Biochemist: The target is a SnoaL-like protein from Enterobacterales.

Target sequence: MDMPSAVQAFFTAEDLDSVVSAFTPDAVVKDEGNTYRGRQAIREWRVAARQKYQYVAEPIEAIAQGDRVKVRARVSGNFPGSPVIPGYLFRLTVEQIDGLEIAYD

Starting minibinder sequence: MSPAEQRRRIRQLRQYLDEFLEMMEAEAEGAAEAAASDGGDPALVAEHLSMVDFYAKFYRITARMLRKVLRQ

Structure prediction before any mutation:
């Protein structure tokens, strides 16, 4: 699966600093109706997703068109209804993530 | 979806909703315990409350799935 390096880092980097560095300083994440603006808010959002339920997000499909990358990922963990397959819509600016919207349906 | 499949899916989604509520309650109790122990532990309290927020997110997602199934 061929994804831009910032998107690969978002899914595969093991440390929080590497994930946050994949975003621009002004990046916006929208996740299930919540909006997180800037690296500090995104850092806090990312920590919440990784806690004790052993969350794993595995990309299964990626389509790049211009500055946008659409990824479907299998999100699994120690929670009811796992796994789920949300869509991730990334917007890139100069090889960094400037926007991300996650849709569960 | 057949009526039998719909009933099974409704039962499954209701079970998930109940489980998320139990998980949120357990984390809220953990936060209270962390606040009361040994002069308090604000970092541990925050960790428990972030898990409440996480399970609340999936509770809402699951409720939306149930609404869609009930419309069928």
């Amino acid at each position: 699966m061929d994804m831009p390096s910032a998107v690969q880092a978002f899914f595969t980097a093991e440390d929080l600093d590497s994930v946050v560095s994949a975003f621009t300083p002004d990046a916006v994440v929208k996740d299930e109706g919540n909006t997180y603006r800037g690296r500090q808010a995104i850092r806090e959002w990312r920590v919440a997703a990784r806690q004790k339920y052993q969350y794993v997000a595995e990309p299964i499909e990626a389509i790049a068109q211009g500055d946008r990358v659409k990824v479907r990922a299998r999100v699994s963990g120690n929670f009811p209804g796992s796994p789920v397959i949300p869509g991730y819509l990334f917007r890139l600016t100069v090889e960094q993530i400037d926007g991300l919207e996650i849709a569960y349906d | 979806m057949s009526p039998a499949e719909q009933r099974r899916r409704i039962r499954q989604l209701r079970q998930y909703l109940d489980e998320f509520l139990e998980m949120m309650e357990a984390e809220a109790e953990g936060a209270a315990e962390a606040a009361a122990s040994d002069g308090g532990d604000p970092a541990l309290v925050a960790e428990h409350l972030s898990m409440v927020d996480f399970y609340a997110k999936f509770y809402r997602i699951t409720a939306r799935m149930l609404r869609k199934v009930l419309r069928q």

All the structures and outcomes here come from computational predictions of the interface, with nothing measured.

In the first trial, is glutamine in place of the binder's Glu27 likely to make it stickier toward the target?

Structural biologist: No, it is predicted to be far less sticky. Glu27, on helix 1, forms a salt bridge with the target's Lys52. Glutamine is similar in size but neutral, and the variant has no reliable pose, which suggests that the charge matters. The starting design remains our template, the best so far.

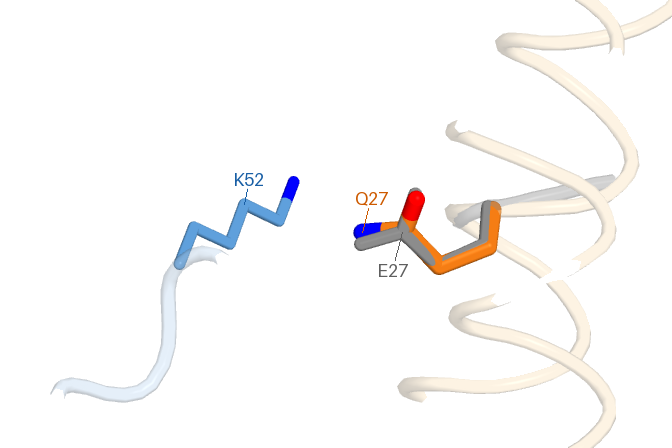
Glutamine in place of Glu27, overlaid on the template's pose near target Lys52, with the old side chain gray, the new one orange and target residues blue. Dashes in these pictures mark polar contacts in a single prediction; only those that persist from model to model count as bonds in the text.

Biochemist: What would you expect from alanine in place of Glu27?

Structural biologist: Expect much weaker binding. A methyl group offers neither the reach nor the charge to pair with the target's Lys52, and again the binder cannot be placed with confidence. Glu27 stays.

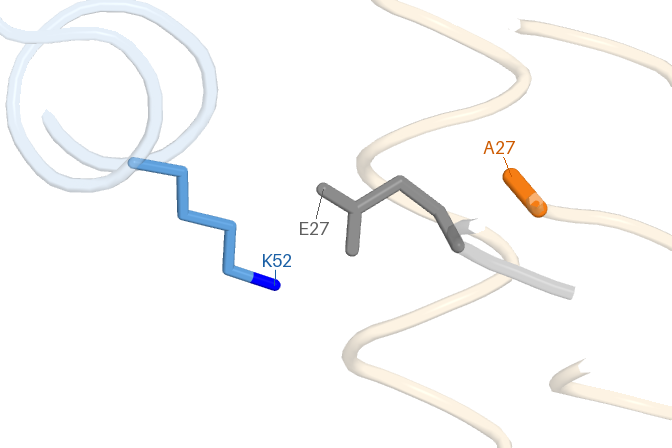
Alanine in place of Glu27, with target Lys52.

Biochemist: Would arginine in place of the binder's Lys57 be worth keeping?

Structural biologist: No, predicted binding declines. Lys57, on helix 2, makes a salt bridge with the target's Asp31 and rests against its Glu32. Arginine keeps the positive charge, yet the pose becomes uncertain, so its broad, flat tip may fit less well than lysine's compact amine.

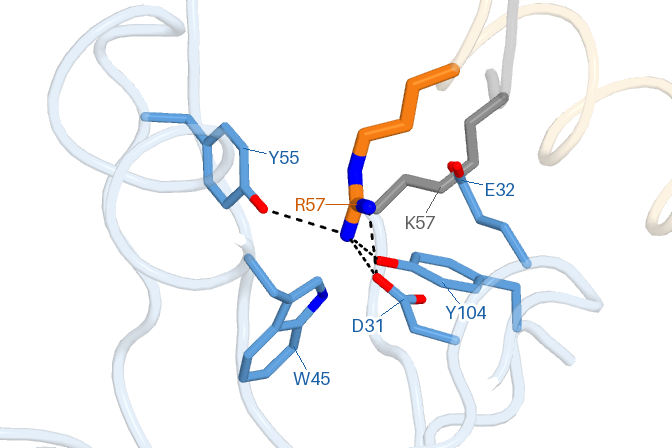
Arginine in place of Lys57, with target Asp31, Glu32, Trp45, Tyr55 and Tyr104.

Biochemist: Does glutamine in place of the binder's Met51 improve complementarity at the interface?

Structural biologist: Yes, modelled binding improves. Met51, on helix 2, lies against the target's Lys52 and Tyr53. Glutamine keeps only the Tyr53 contact, but the binder's Phe54 now meets the target's Phe79, so the gain may come from better aromatic packing nearby. Gln51 joins the template.

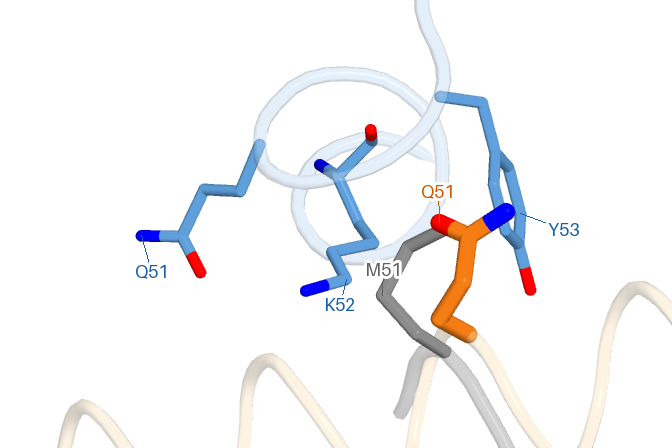
Glutamine in place of Met51, with the target's own Gln51, Lys52 and Tyr53.

Biochemist: Is phenylalanine in place of that new Gln51 likely to make the binder stickier?

Structural biologist: No, the prediction is less sticky. The ring leans on the target's Lys52 and gives up glutamine's contact with Tyr53. That seems a poor exchange in this setting, and the template keeps Gln51.

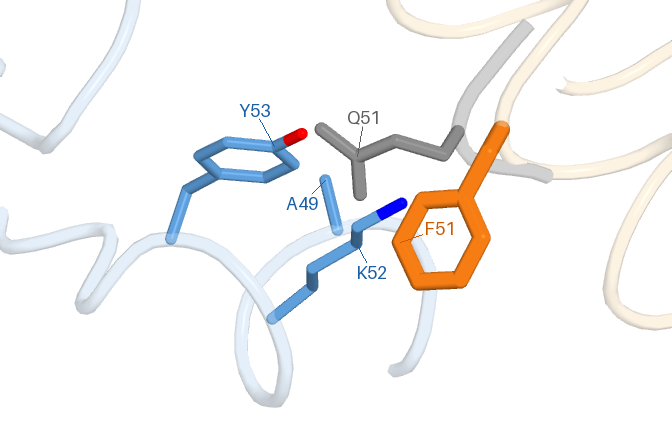
Phenylalanine in place of Gln51, with target Ala49, Lys52 and Tyr53.

Biochemist: What should happen with isoleucine in place of the binder's Phe58?

Structural biologist: Expect far weaker binding. From helix 2, Phe58 nestles against the target's Phe79, Val84 and Tyr104. Isoleucine is also hydrophobic, but it is shorter and branched, and no dependable pose emerges. Spanning that patch probably takes a broad ring.

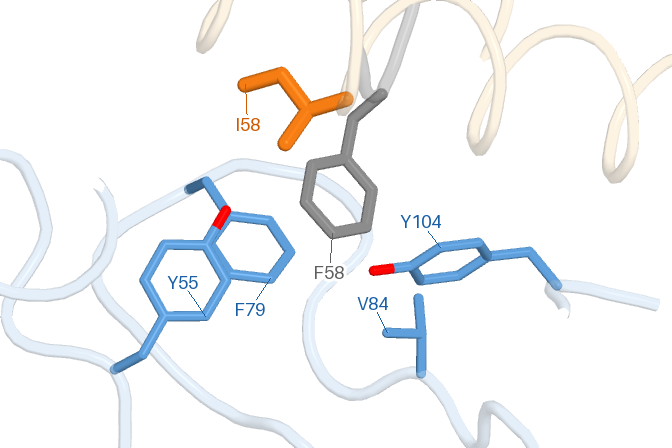
Isoleucine in place of Phe58, with target Tyr55, Phe79, Val84 and Tyr104.

Biochemist: If tyrosine in place of the binder's Glu19 were adopted, would it be worth keeping?

Structural biologist: No, computed binding falls sharply. Glu19, on helix 1, sits against the target's Pro80, whereas the tyrosine variant finds no convincing position on the target. The bulky ring may be hard to accommodate beside that loop.

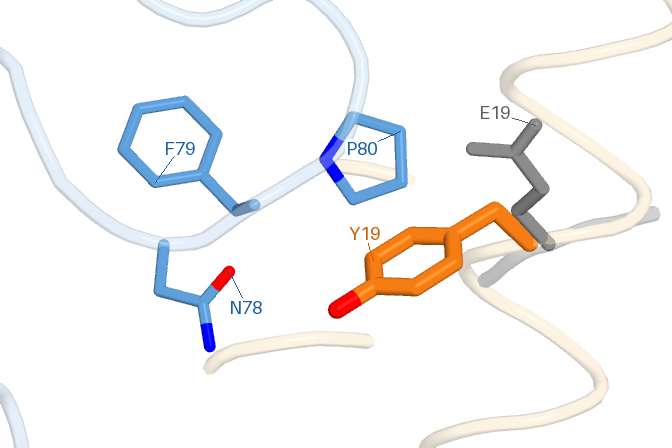
Tyrosine in place of Glu19, overlaid on the template's pose, with target Asn78, Phe79 and Pro80.

Biochemist: Does tryptophan in place of the binder's Ser50 improve the fit?

Structural biologist: No, predicted binding is much worse. Ser50, on helix 2, shares a backbone hydrogen bond with the target's Tyr53, and with tryptophan the binder's placement is in doubt. The chains come close here, so I suspect there is too little room for so large a side chain.

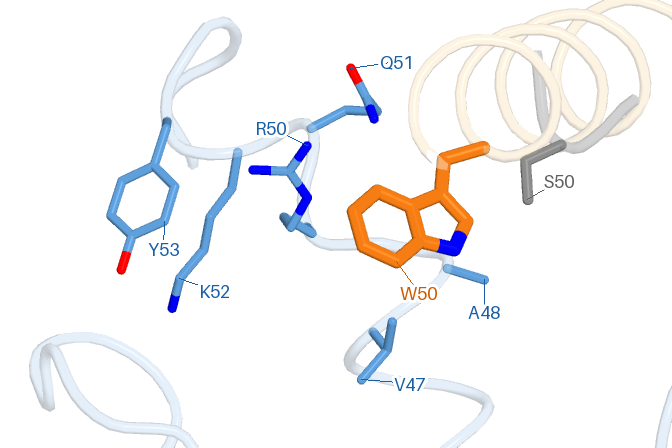
Tryptophan in place of Ser50, with target Val47, Ala48, Arg50, Gln51, Lys52 and Tyr53.

Biochemist: Is leucine in place of the binder's Tyr55 likely to make it stickier?

Structural biologist: Yes, it is predicted to be stickier. That tyrosine, on helix 2, only grazes the target's Asn78 and Phe79, while leucine settles against the target's Tyr53. The binder's Met23 also gains contact with Tyr53, its Glu27 hydrogen bonds to the same residue, and its Phe54 reaches the target's Ala49. The smaller side chain may let both helices seat more snugly. Leu55 joins Gln51 in the template.

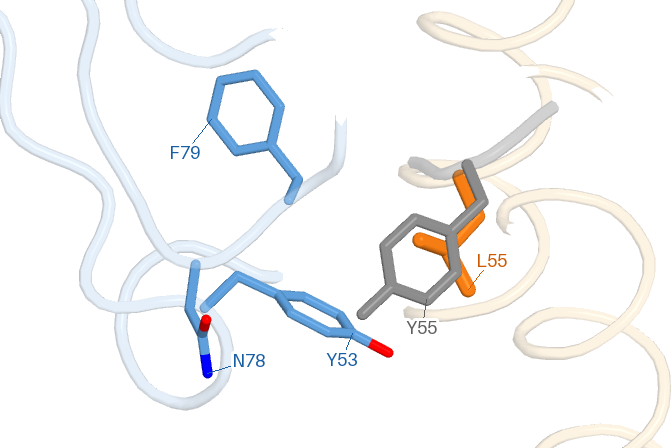
Leucine in place of the binder's Tyr55, with target Tyr53, Asn78 and Phe79.

Biochemist: What would you expect from asparagine in place of the binder's Arg64?

Structural biologist: Expect weaker binding. Arg64, on helix 2, forms a salt bridge with the target's Glu32 and a hydrogen bond to the backbone of its Tyr104. Asparagine merely brushes Glu32, presumably because it lacks arginine's length and charge. Arg64 stays.

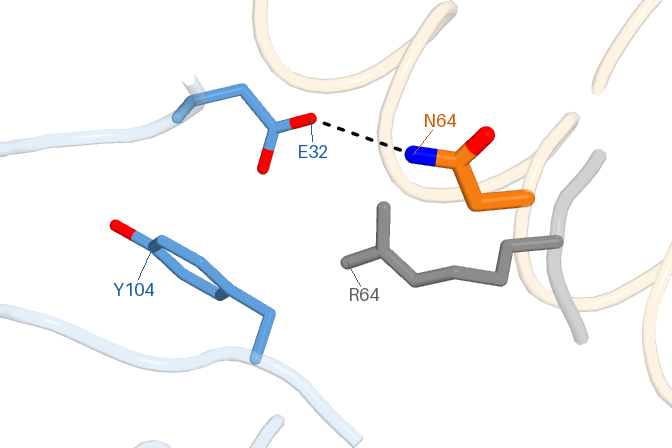
Asparagine in place of Arg64, with target Glu32 and Tyr104.

Biochemist: Would aspartate in place of the binder's Phe20 be worth adopting?

Structural biologist: No, modelled binding declines steeply. Phe20, on helix 1, covers the target's Phe79 and Pro80. With aspartate the binder takes a different pose, in which Asp20 forms a salt bridge with the target's Lys70. That pairing apparently cannot make up for the lost hydrophobic packing.

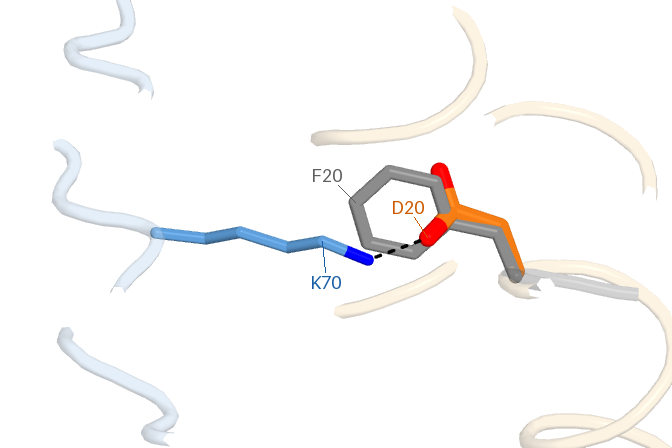
Aspartate in place of Phe20, with target Lys70 and the template overlaid on the variant's pose.

Biochemist: Does tryptophan in place of the binder's Leu55 improve complementarity?

Structural biologist: No, predicted binding worsens greatly. Leucine fits against the target's Tyr53, but tryptophan leaves no trustworthy pose. Since tyrosine also does worse than leucine, this position seems to suit a medium aliphatic side chain better than a large ring.

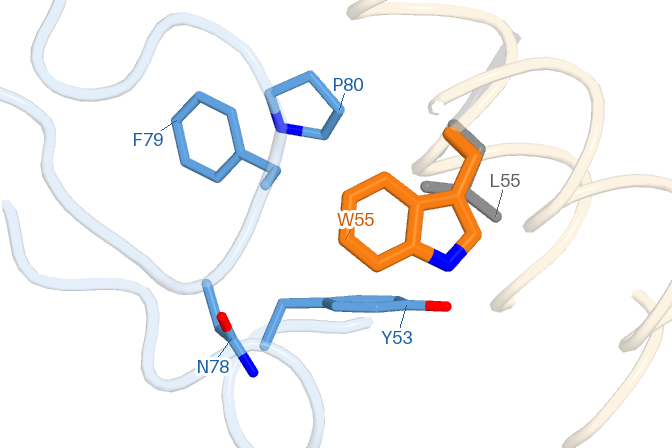
Tryptophan in place of Leu55, overlaid on the template's pose, with target Tyr53, Asn78, Phe79 and Pro80.

Biochemist: Is glutamine in place of the binder's Glu19 likely to make it stickier?

Structural biologist: No, predicted binding is about the same, so the template keeps Glu19. Both side chains rest on the target's Pro80. Together with the tyrosine trial, this suggests that size and shape matter more here than charge.

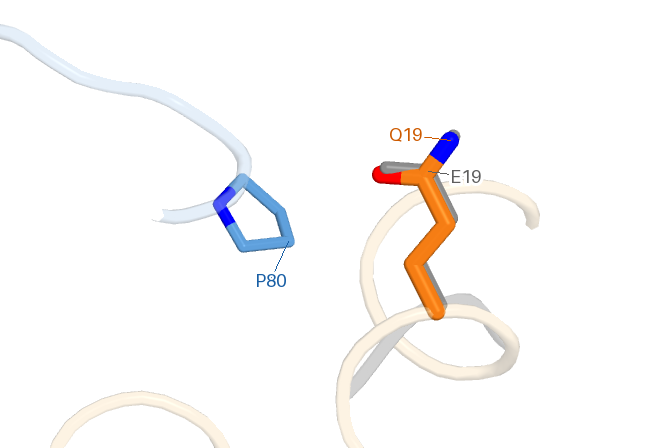
Glutamine in place of Glu19, with target Pro80.

Biochemist: What would you expect from phenylalanine in place of Gln51 on the current template?

Structural biologist: Expect stronger binding. Here Gln51 touches the target's Lys52 and Tyr53, and phenylalanine keeps both and adds Ala49, although the binder's Glu27 loses its hydrogen bond to Tyr53. The same swap is unfavorable on the earlier template, which differs only in having tyrosine at binder position 55. Leucine there may allow the ring to lie across all three target residues. Phe51 is carried forward.

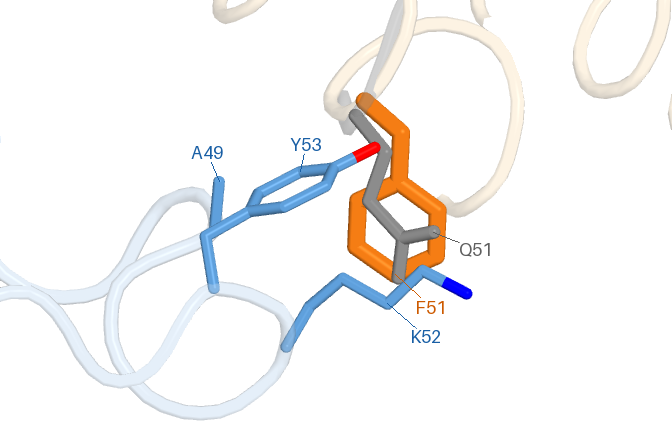
Phenylalanine in place of Gln51, with target Ala49, Lys52 and Tyr53.

Biochemist: Would asparagine in place of the binder's Glu27 be worth keeping?

Structural biologist: No, computed binding drops a long way. The salt bridge to the target's Lys52 disappears, and asparagine finds no lasting partner. The binder's Phe51 and Phe54 lose the target's Ala49, and its Leu55 loses the target's Tyr53. New hydrogen bonds from the binder's Ser50 to Tyr53 do not compensate. All three neutral replacements fare badly, so the salt bridge probably helps hold the surrounding packing in position.

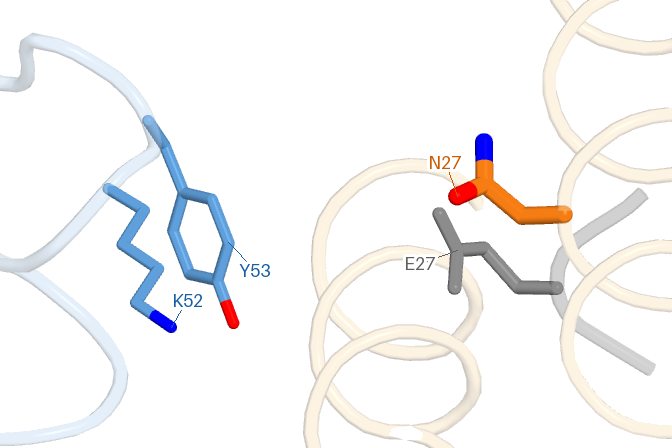
Asparagine in place of Glu27, with target Lys52 and Tyr53.

Biochemist: Does alanine in place of the binder's Lys68 improve the interface?

Structural biologist: No, predicted binding is essentially unchanged. Lys68, near the end of helix 2, hydrogen bonds to the backbone of the target's Asp105, while alanine makes no consistent contact. That bond, at the very end of the target chain, seems to add little. The template keeps Lys68.

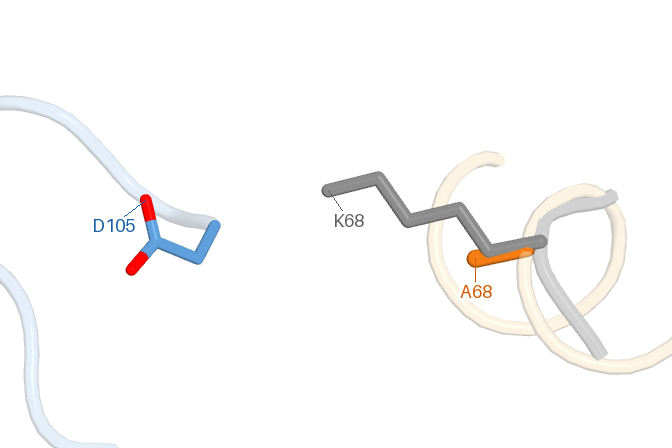
Alanine in place of Lys68, with target Asp105.

Biochemist: Which design comes out best overall?

Structural biologist: The one with phenylalanine in place of Met51 and leucine in place of the binder's Tyr55. It is predicted to bind far better than the start, with a confidently modelled interface.

Its sequence is: MSPAEQRRRIRQLRQYLDEFLEMMEAEAEGAAEAAASDGGDPALVAEHLSFVDFLAKFYRITARMLRKVLRQ

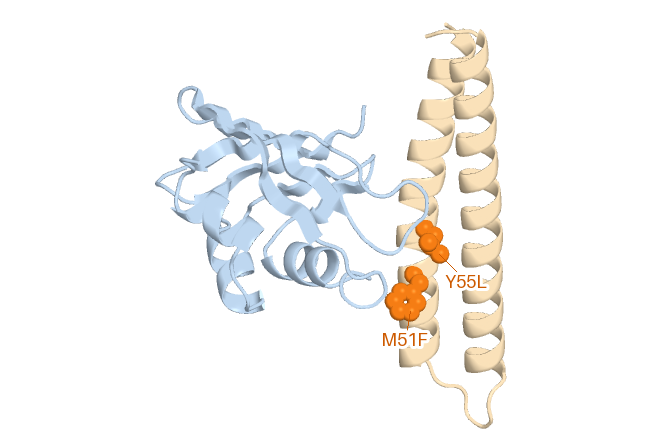
The whole final complex, with the target pale blue, the binder pale orange and the side chains that differ from the start as orange spheres.

Biochemist: So what does this target want from a binder?

Structural biologist: The predictions favor a hydrophobic center flanked by matched charges. In the center, the binder's Phe20 and Phe58 lay aromatic rings against the target's Phe79, with Phe20 also meeting Pro80 and Phe58 meeting Tyr104. The binder's Phe51, Phe54 and Leu55 gather around the target's Tyr53. Phe51 helps with leucine at position 55 but hurts with tyrosine there, and the case for Phe54 rests on contacts alone.

Around that center, they favor glutamate at binder position 27 for the target's Lys52, lysine at 57 for its Asp31 and arginine at 64 for its Glu32. Binder position 19 tolerates glutamine, and 68 tolerates alanine.

They disfavor bulky rings at binder positions 19, 50 and 55, aspartate at 20, isoleucine at 58, neutral side chains at 27 and asparagine at 64. Even arginine at 57 is disfavored, so a salt bridge here seems to need a suitable shape as well as a matching charge.